The target was a DUF3501 family protein.

Target sequence: MRPVERCEIVDYVTYEEQRSAIREQVLRVKESRRIHVGDHLTFLFENAETVCYQVQEMMRAEKIVKESDIQHEINTYNELLGSEGELGCVLLIEYASPEERDVQLRKLLGLPEKLYALLEDGRRIPAKLDARQIGDDRLSSVQYLKFDTGGATPVALGSDHPHLTLEAHLSPEQRQALTEDLTTA

Starting binder sequence: DDFEGFDLNDPEDLEYLKSVALEAQDALSFRGIPLVPVPEDGKYSPEDLMRIVRLAYIQFPDLFRRRR

This is the structural model for those sequences.
């Protein structure tokens, strides 16, 4: 996927004037890129439009004006994007109470290493994760993942973790959205 | 700021928002990109805690949705 460029980013005052319309469109883009797997896993796939939105929202919230700070935000959120033929996503691990969340995140240690994207040809593409997550005694509820599918759109997402074994198939709308992201540079 | 489906005057909602936001801050801090700087004593001021809530909600609104 093509990274967000500085020329796509406007100052936060200009953004504020456009924000309502931009948010309406981006929320629709995000909806087709949100995949729930069971009751506790949400995969949010990122593209240049969702990254651009995130940068603009951070600039608005923090009143960022310095060019070096703007470029830092762009570089930070561009790291969410997959490279050529690769999907990038955020995984959210959701539990309703802090007490249950703490228990379950300890049980689910090693979960990201058990996540996969299922391709139409039956291959399971393992999630790629940041090595800094290795060695923790508790899983973080926010994970950054990439799936190097070679440009193939997943038909399902799943987990082989002993304490959370499940798989969910993508809707036609979700597959269309991810195909667009894999083929648009 | 708009926290869709939450009432900041409800202590239960506020405590939930804070707990989820701190999860996000910890995850991002682990990757070296915290939402706000991590204080040396590990104690966030009330102002910084609400800053974390707002920034985390912007970045990960789905993290705050209660599963139905």
């Amino acid at each position: 996927m093509r990274p967000v460029e500085r020329c796509e980013i406007v100052d936060y005052v200009t953004y504020e004037e456009q924000r309502s319309a931009i948010r309406e469109q981006v929320l629709r883009v995000k909806e087709s890129r949100r995949i729930h797997v069971g009751d506790h896993l949400t995969f949010l796939f990122e593209n240049a439009e969702t990254v651009c939105y995130q940068v603009q929202e951070m600039m608005r919230a923090e009143k960022i004006v310095k060019e070096s700070d703007i470029q830092h935000e762009i570089n930070t959120y561009n790291e969410l994007l997959g490279s050529e033929g690769e999907l990038g996503c955020v995984l959210l691990i959701e539990y309703a109470s802090p007490e249950e969340r703490d228990v379950q995140l300890r049980k689910l240690l090693g979960l990201p290493e058990k996540l996969y994207a299922l391709l139409e040809d039956g291959r399971r593409i393992p999630a790629k994760l940041d090595a800094r997550q290795i060695g923790d005694d508790r899983l973080s509820s926010v994970q950054y993942l990439k799936f190097d599918t070679g440009g193939a759109t997943p038909v399902a997402l799943g987990s082989d973790h002993p304490h959370l074994t499940l798989e969910a198939h993508l809707s036609p709308e979700q597959r269309q959205a991810l195909t667009e992201d894999l083929t648009t540079a | 700021d708009d926290f869709e489906g939450f009432d900041l005057n409800d202590p239960e909602d506020l405590e939930y928002l804070k707990s989820v936001a701190l999860e996000a801050q910890d995850a991002l801090s682990f990757r070296g990109i915290p939402l706000v700087p991590v204080p040396e004593d590990g104690k966030y001021s009330p102002e910084d805690l609400m800053r974390i809530v707002r920034l985390a909600y912007i970045q990960f609104p789905d993290l705050f949705r209660r599963r139905r």

All structures here were predicted, and the verdicts on binding were computed from them rather than measured.

## Trial 1: S19→D

The S19→D variant's predicted affinity rose above that of the starting design. In binder helix 1, S19 had only grazed target P98, whereas D19 packed against it and formed a salt bridge with target R101. Pairing a carboxylate with that arginine probably explained the gain. This variant became the parent, the best design so far and the base for further mutations.

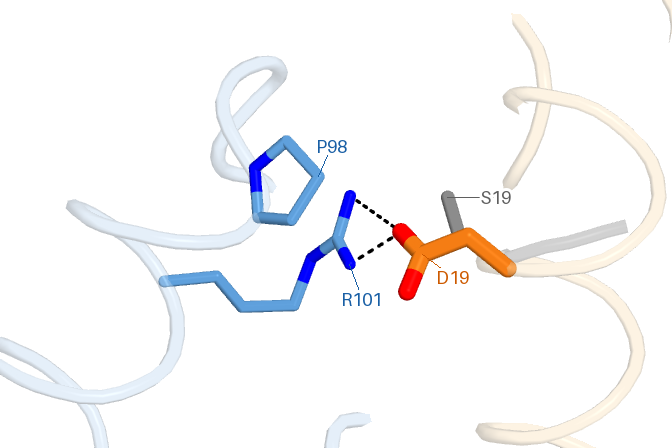
S19→D beside target P98 and R101, with the old side chain in gray, the new one in orange and target residues in blue. These views use one predicted model apiece and draw its polar contacts as dashes; a bond that most other predictions lack is treated as absent in the text.

## Trial 2: R31→K

R31→K in binder helix 1 sent predicted binding down relative to the parent. R31 had formed salt bridges with target E79 and D130. Lysine kept the D130 bridge, the packing against target Y144 and a backbone hydrogen bond to target R132, but lost E79. Arginine's broad guanidinium group may have spanned two acids more easily than a single amine could.

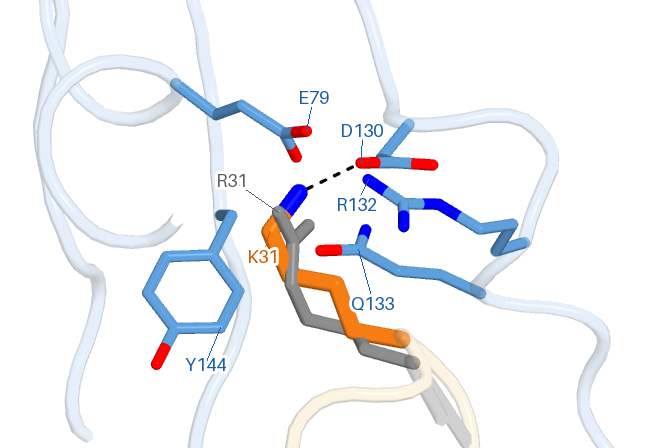
R31→K among target E79, D130, R132, Q133 and Y144.

## Trial 3: F30→Q and R67→L

Combining F30→Q with R67→L was computed to be very unfavorable for binding. In the parent, F30 of helix 1 had brushed target R132 and S140, while loop residue R67 had no consistent partner. The variant could not be placed reliably on the target, so its contacts offered no explanation, and neither mutation could be blamed alone.

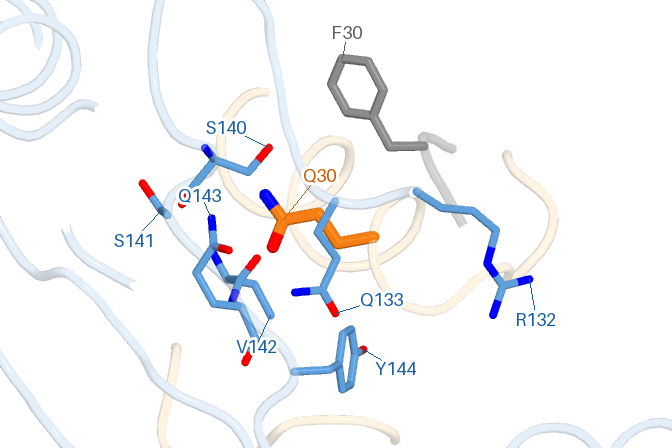
F30→Q near target R132, Q133 and S140, with the variant superimposed on the parent's pose.

## Trial 4: Q59→Y and D62→Y

For Q59→Y with D62→Y, the likely result was much worse binding. Q59, in binder helix 2, had packed against target Q54 and Y77 and hydrogen-bonded to the latter. Binder loop residue D62 had rested against target L44 and formed a salt bridge with target R34. The variant's binding geometry was uncertain, though lost charge and added bulk were both plausible causes.

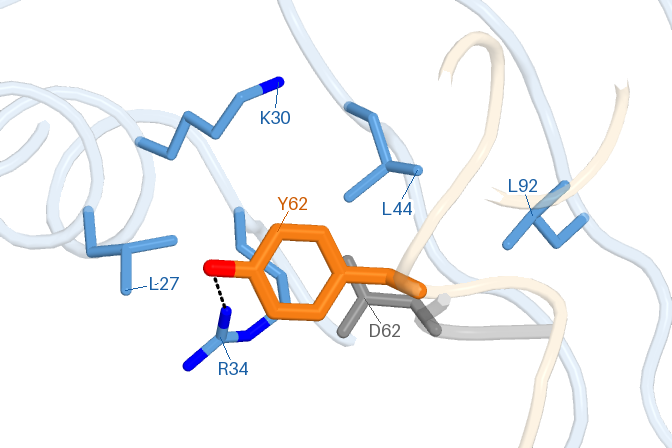
D62→Y near target K30, R34, L44 and L92.

## Trial 5: V20→R and F30→K

With V20→R and F30→K, both in binder helix 1, modelled affinity climbed far above the parent's. V20 had scarcely reached target R101. R20 formed a salt bridge with target E94 and a hydrogen bond to the backbone of target Y95, although it lay near the like charge of R101. At binder position 30, glancing contacts gave way to a salt bridge with target D136 and a hydrogen bond to target S140.

Charged side chains apparently suited these polar patches better than underused hydrophobic ones, though this trial could not divide the credit. Both mutations joined D19 in the new parent.

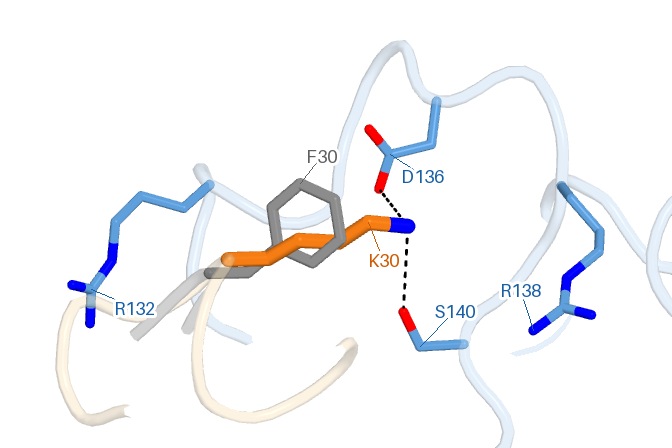
F30→K beside target R132, D136, R138 and S140.

## Trial 6: A27→W and D62→W

A27→W and D62→W on the binder drove predicted binding sharply down. The small methyl group of A27, in helix 1, had sat against target V142, and D62 had paired with target R34. No dependable pose emerged for the variant. Tryptophan may have crowded either site, and it could not supply a salt bridge, but these effects were not separated.

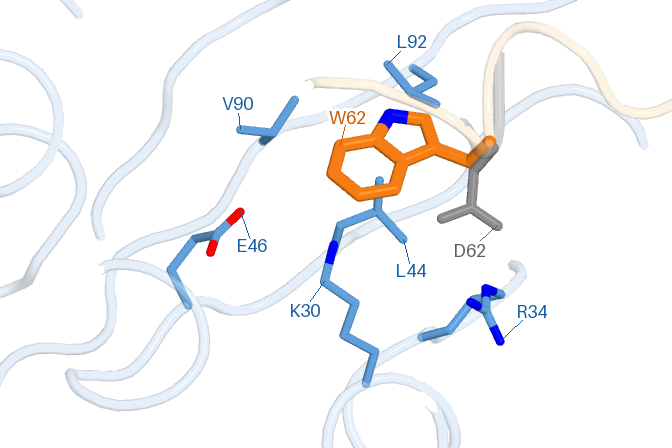
D62→W near target R34, L44 and L92, with the variant overlaid on the parent's pose.

## Trial 7: D19→S

The reversion D19→S was predicted to be strongly unfavorable for binding. Serine lost the packing against target P98 and kept only a faint contact with target R101 in place of the salt bridge. Next door, binder R20 now lay against R101 and lost its hydrogen bond to the backbone of target Y95. This suggested that the aspartate also helped R20 tolerate a nearby positive charge.

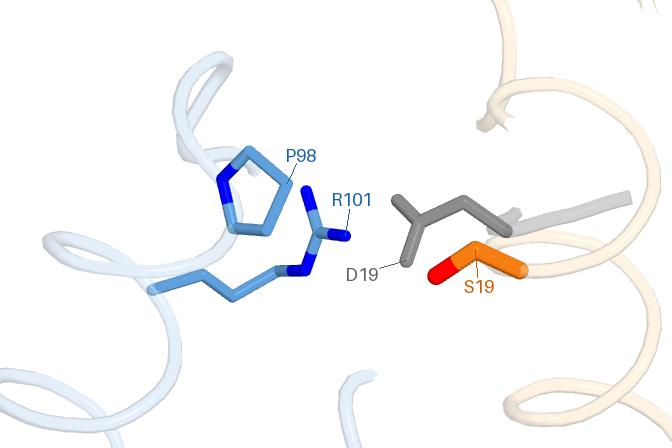
D19→S beside target P98 and R101.

## Trial 8: A27→E

In short, A27→E likely meant much worse binding. The glutamate still packed against target V142 and gained a hydrogen bond to target S140. However, binder K30 lost its own bond to S140, and binder R20 lost its bond to target Y95. The longer, charged side chain seemed to make its new contact at the expense of existing ones.

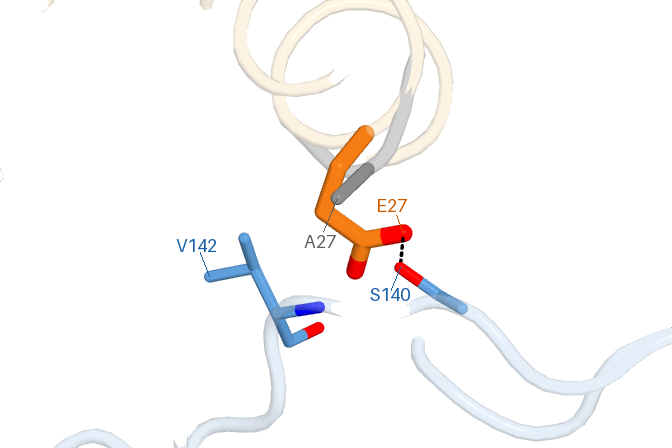
A27→E beside target S140 and V142.

## Trial 9: E23→D and A27→S

The affinity of the variant carrying E23→D and A27→S probably sank below the parent's. In binder helix 1, D23 preserved the salt bridges to target R101 and R138 and the hydrogen bond to target S141, but no longer packed against that serine. Binder S27 still touched target V142. The cost could have come from the shorter acid, from a hydroxyl beside a hydrophobic valine, or from both.

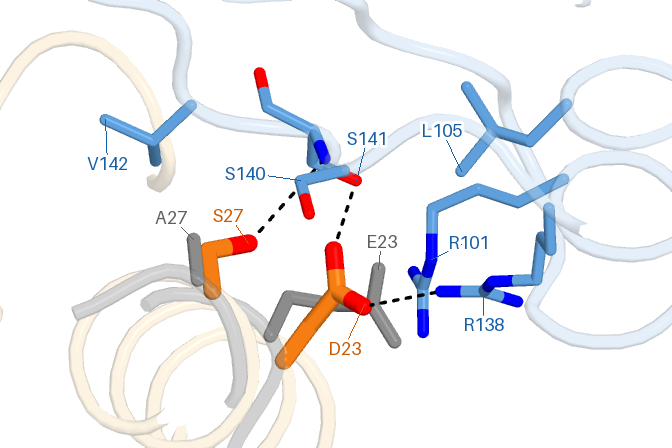
E23→D and A27→S with target R101, R138, S141 and V142.

## Trial 10: D19→S and K30→F

D19→S and K30→F on the binder took computed binding far below the parent's. Restoring these starting residues removed the salt bridges to target R101 and D136 and the hydrogen bond to target S140, leaving only marginal contacts at both positions. Binder E23 also lost its bridge to target R138. Since D19→S alone had already been very costly, the share owed to K30→F remained unclear.

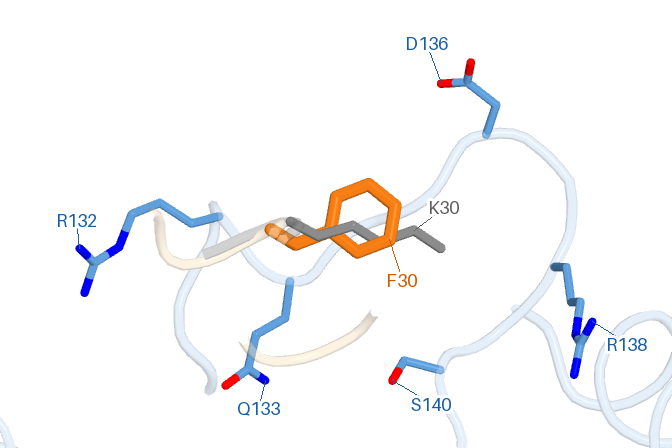
K30→F near target R132, D136 and S140.

## Trial 11: L63→N

The modelled effect of L63→N was highly unfavorable for binding. Both side chains at this binder loop position packed against target L92, but a polar amide was presumably a poorer partner for that leucine. Farther away, binder R20 lost its hydrogen bond to target Y95, and binder E23 stopped packing against target S141. The local contact alone did not explain the size of the drop.

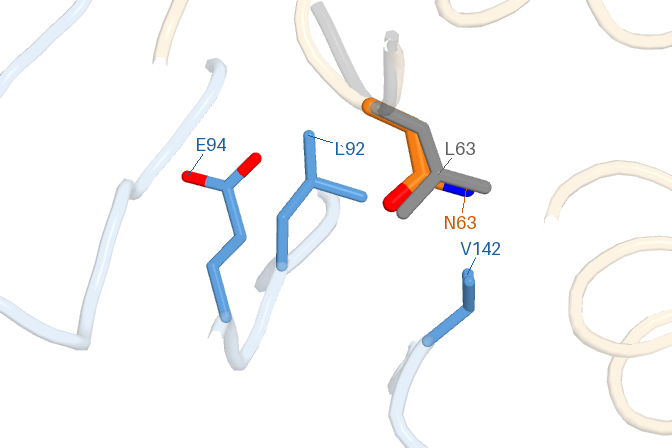
L63→N beside target L92, E94 and V142.

## Trial 12: D19→N and Q59→M

For D19→N with Q59→M, the prediction was much weaker binding. Binder N19 offered target R101 a hydrogen bond instead of a salt bridge, and binder M59 kept contact with target Y77 but lost target Q54. As with serine at position 19 in trial 7, binder R20 settled against R101 and lost its bond to target Y95. That echo pointed to the missing charge, although methionine may also have contributed.

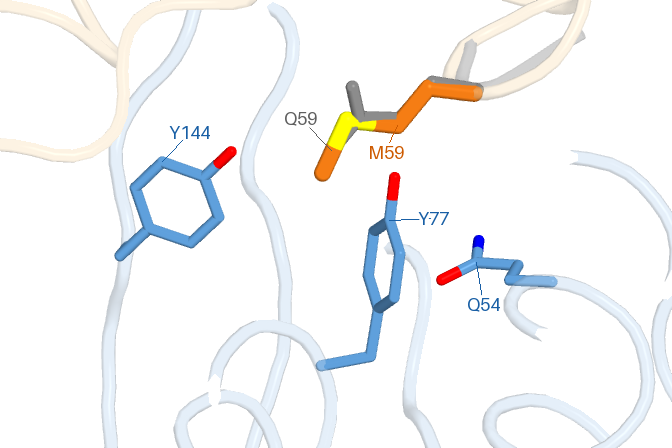
Q59→M among target Q54, Y77 and Y144.

## Trial 13: A27→Y

The A27→Y variant's expected affinity fell below the parent's. Tyrosine reached beyond target V142 to Q133, S140, Q143 and Y144, and hydrogen-bonded to the backbone of Y144. Binder Q59 and L63 gained contacts too. Yet binder K30 and R31 lost their hydrogen bonds to target S140 and Q133, respectively, and binder E23 lost its packing against target S141. The wider footprint apparently did not repay the disturbance to its neighbours.

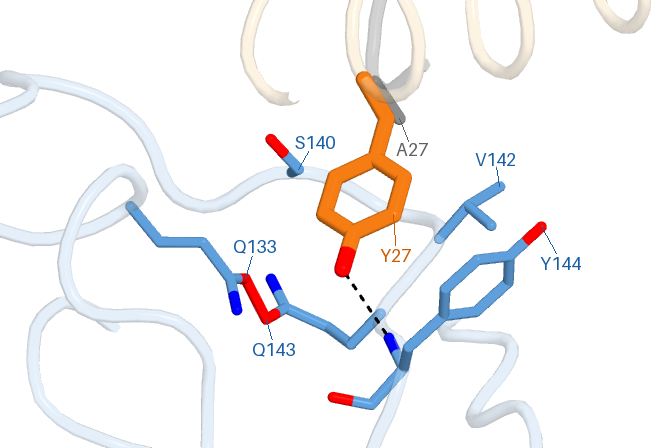
A27→Y among target Q133, S140, V142, Q143 and Y144.

## Trial 14: L28→V and G32→Y

L28→V and G32→Y on the binder lowered predicted binding. In helix 1, the shorter valine hardly reached target Y144, against which leucine had packed. In the adjoining loop, Y32 met target T76, E79 and Y144, whereas glycine had only skimmed target R132. The new packing may have been outweighed by the loss of leucine's reach or glycine's backbone freedom.

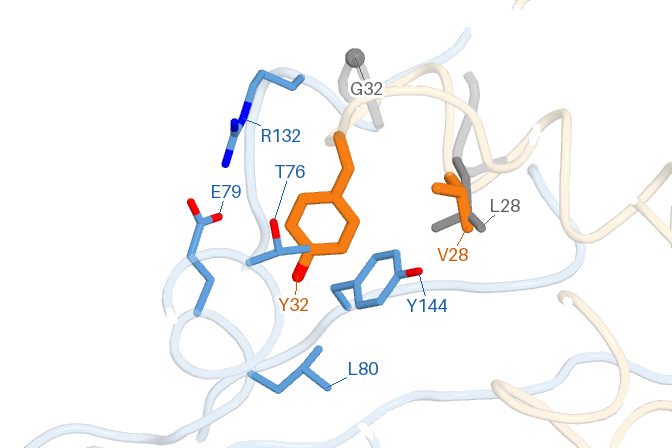
G32→Y and L28→V with target T76, E79, R132 and Y144.

## Trial 15: A27→T and K30→N

Together, A27→T and K30→N were computed to be very unfavorable for binding. Binder T27 stayed against target V142 and added a hydrogen bond to target S140. Binder N30, shorter than lysine and uncharged, lost both the salt bridge to target D136 and the bond to S140. Binder D19 also slipped off target P98, and binder R20 lost its bond to target Y95. The missing salt bridge was a plausible cause, but neither mutation was tested alone.

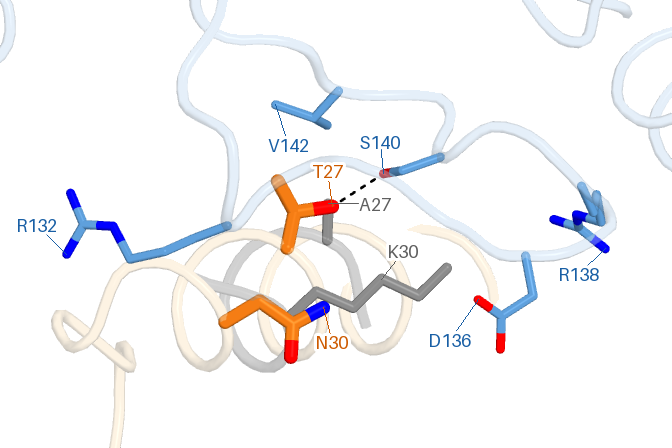
A27→T and K30→N with target R132, D136, S140 and V142.

## The best design and what the target favored

The best design came from trial 5 and carried S19→D, V20→R and F30→K. Its interface was modelled with confidence, and its predicted binding was far better than that of the starting design.

Final binder sequence: DDFEGFDLNDPEDLEYLKDRALEAQDALSKRGIPLVPVPEDGKYSPEDLMRIVRLAYIQFPDLFRRRR

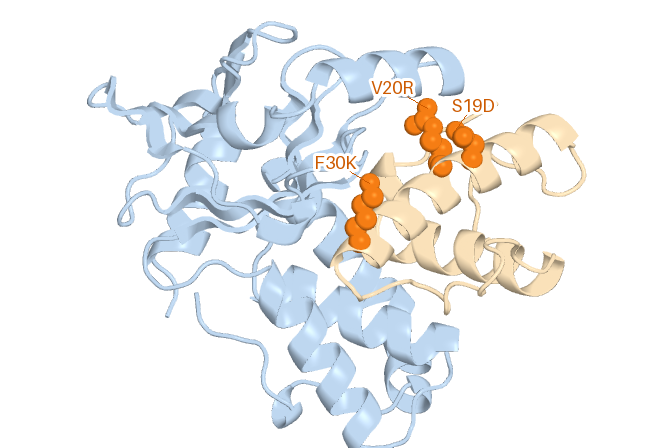
The whole final complex, with the target in pale blue, the binder in pale orange and side chains that differ from the start as orange spheres.

Along binder helix 1, the predictions favored charges matched to the target's: an aspartate at 19 for target R101, a glutamate at 23 for target R101 and R138, and long basic side chains at 20 and 30, introduced together, for target E94 and D136. At binder position 31, arginine was preferred to lysine.

Hydrophobic packing in the favored design placed binder A27 against target V142, L28 against target Y144, F60 against target V90, V142 and Y144, and L63 against target L92. Binder Q59 lay against target Q54 and Y77, and the acidic binder D62 paired with target R34, though both were only changed alongside other mutations. Binder R51, L55 and I58 met the target helix bearing E57, M58 and E62 and, like F60, were never varied.

The predictions argued against removing the charge at binder position 19 or putting a polar amide at 63. They also favored leaving alanine at 27, since every variant that replaced it, alone or in a pair, fared worse. Extra contacts there brought no predicted benefit when they displaced the hydrogen bonds of nearby binder residues.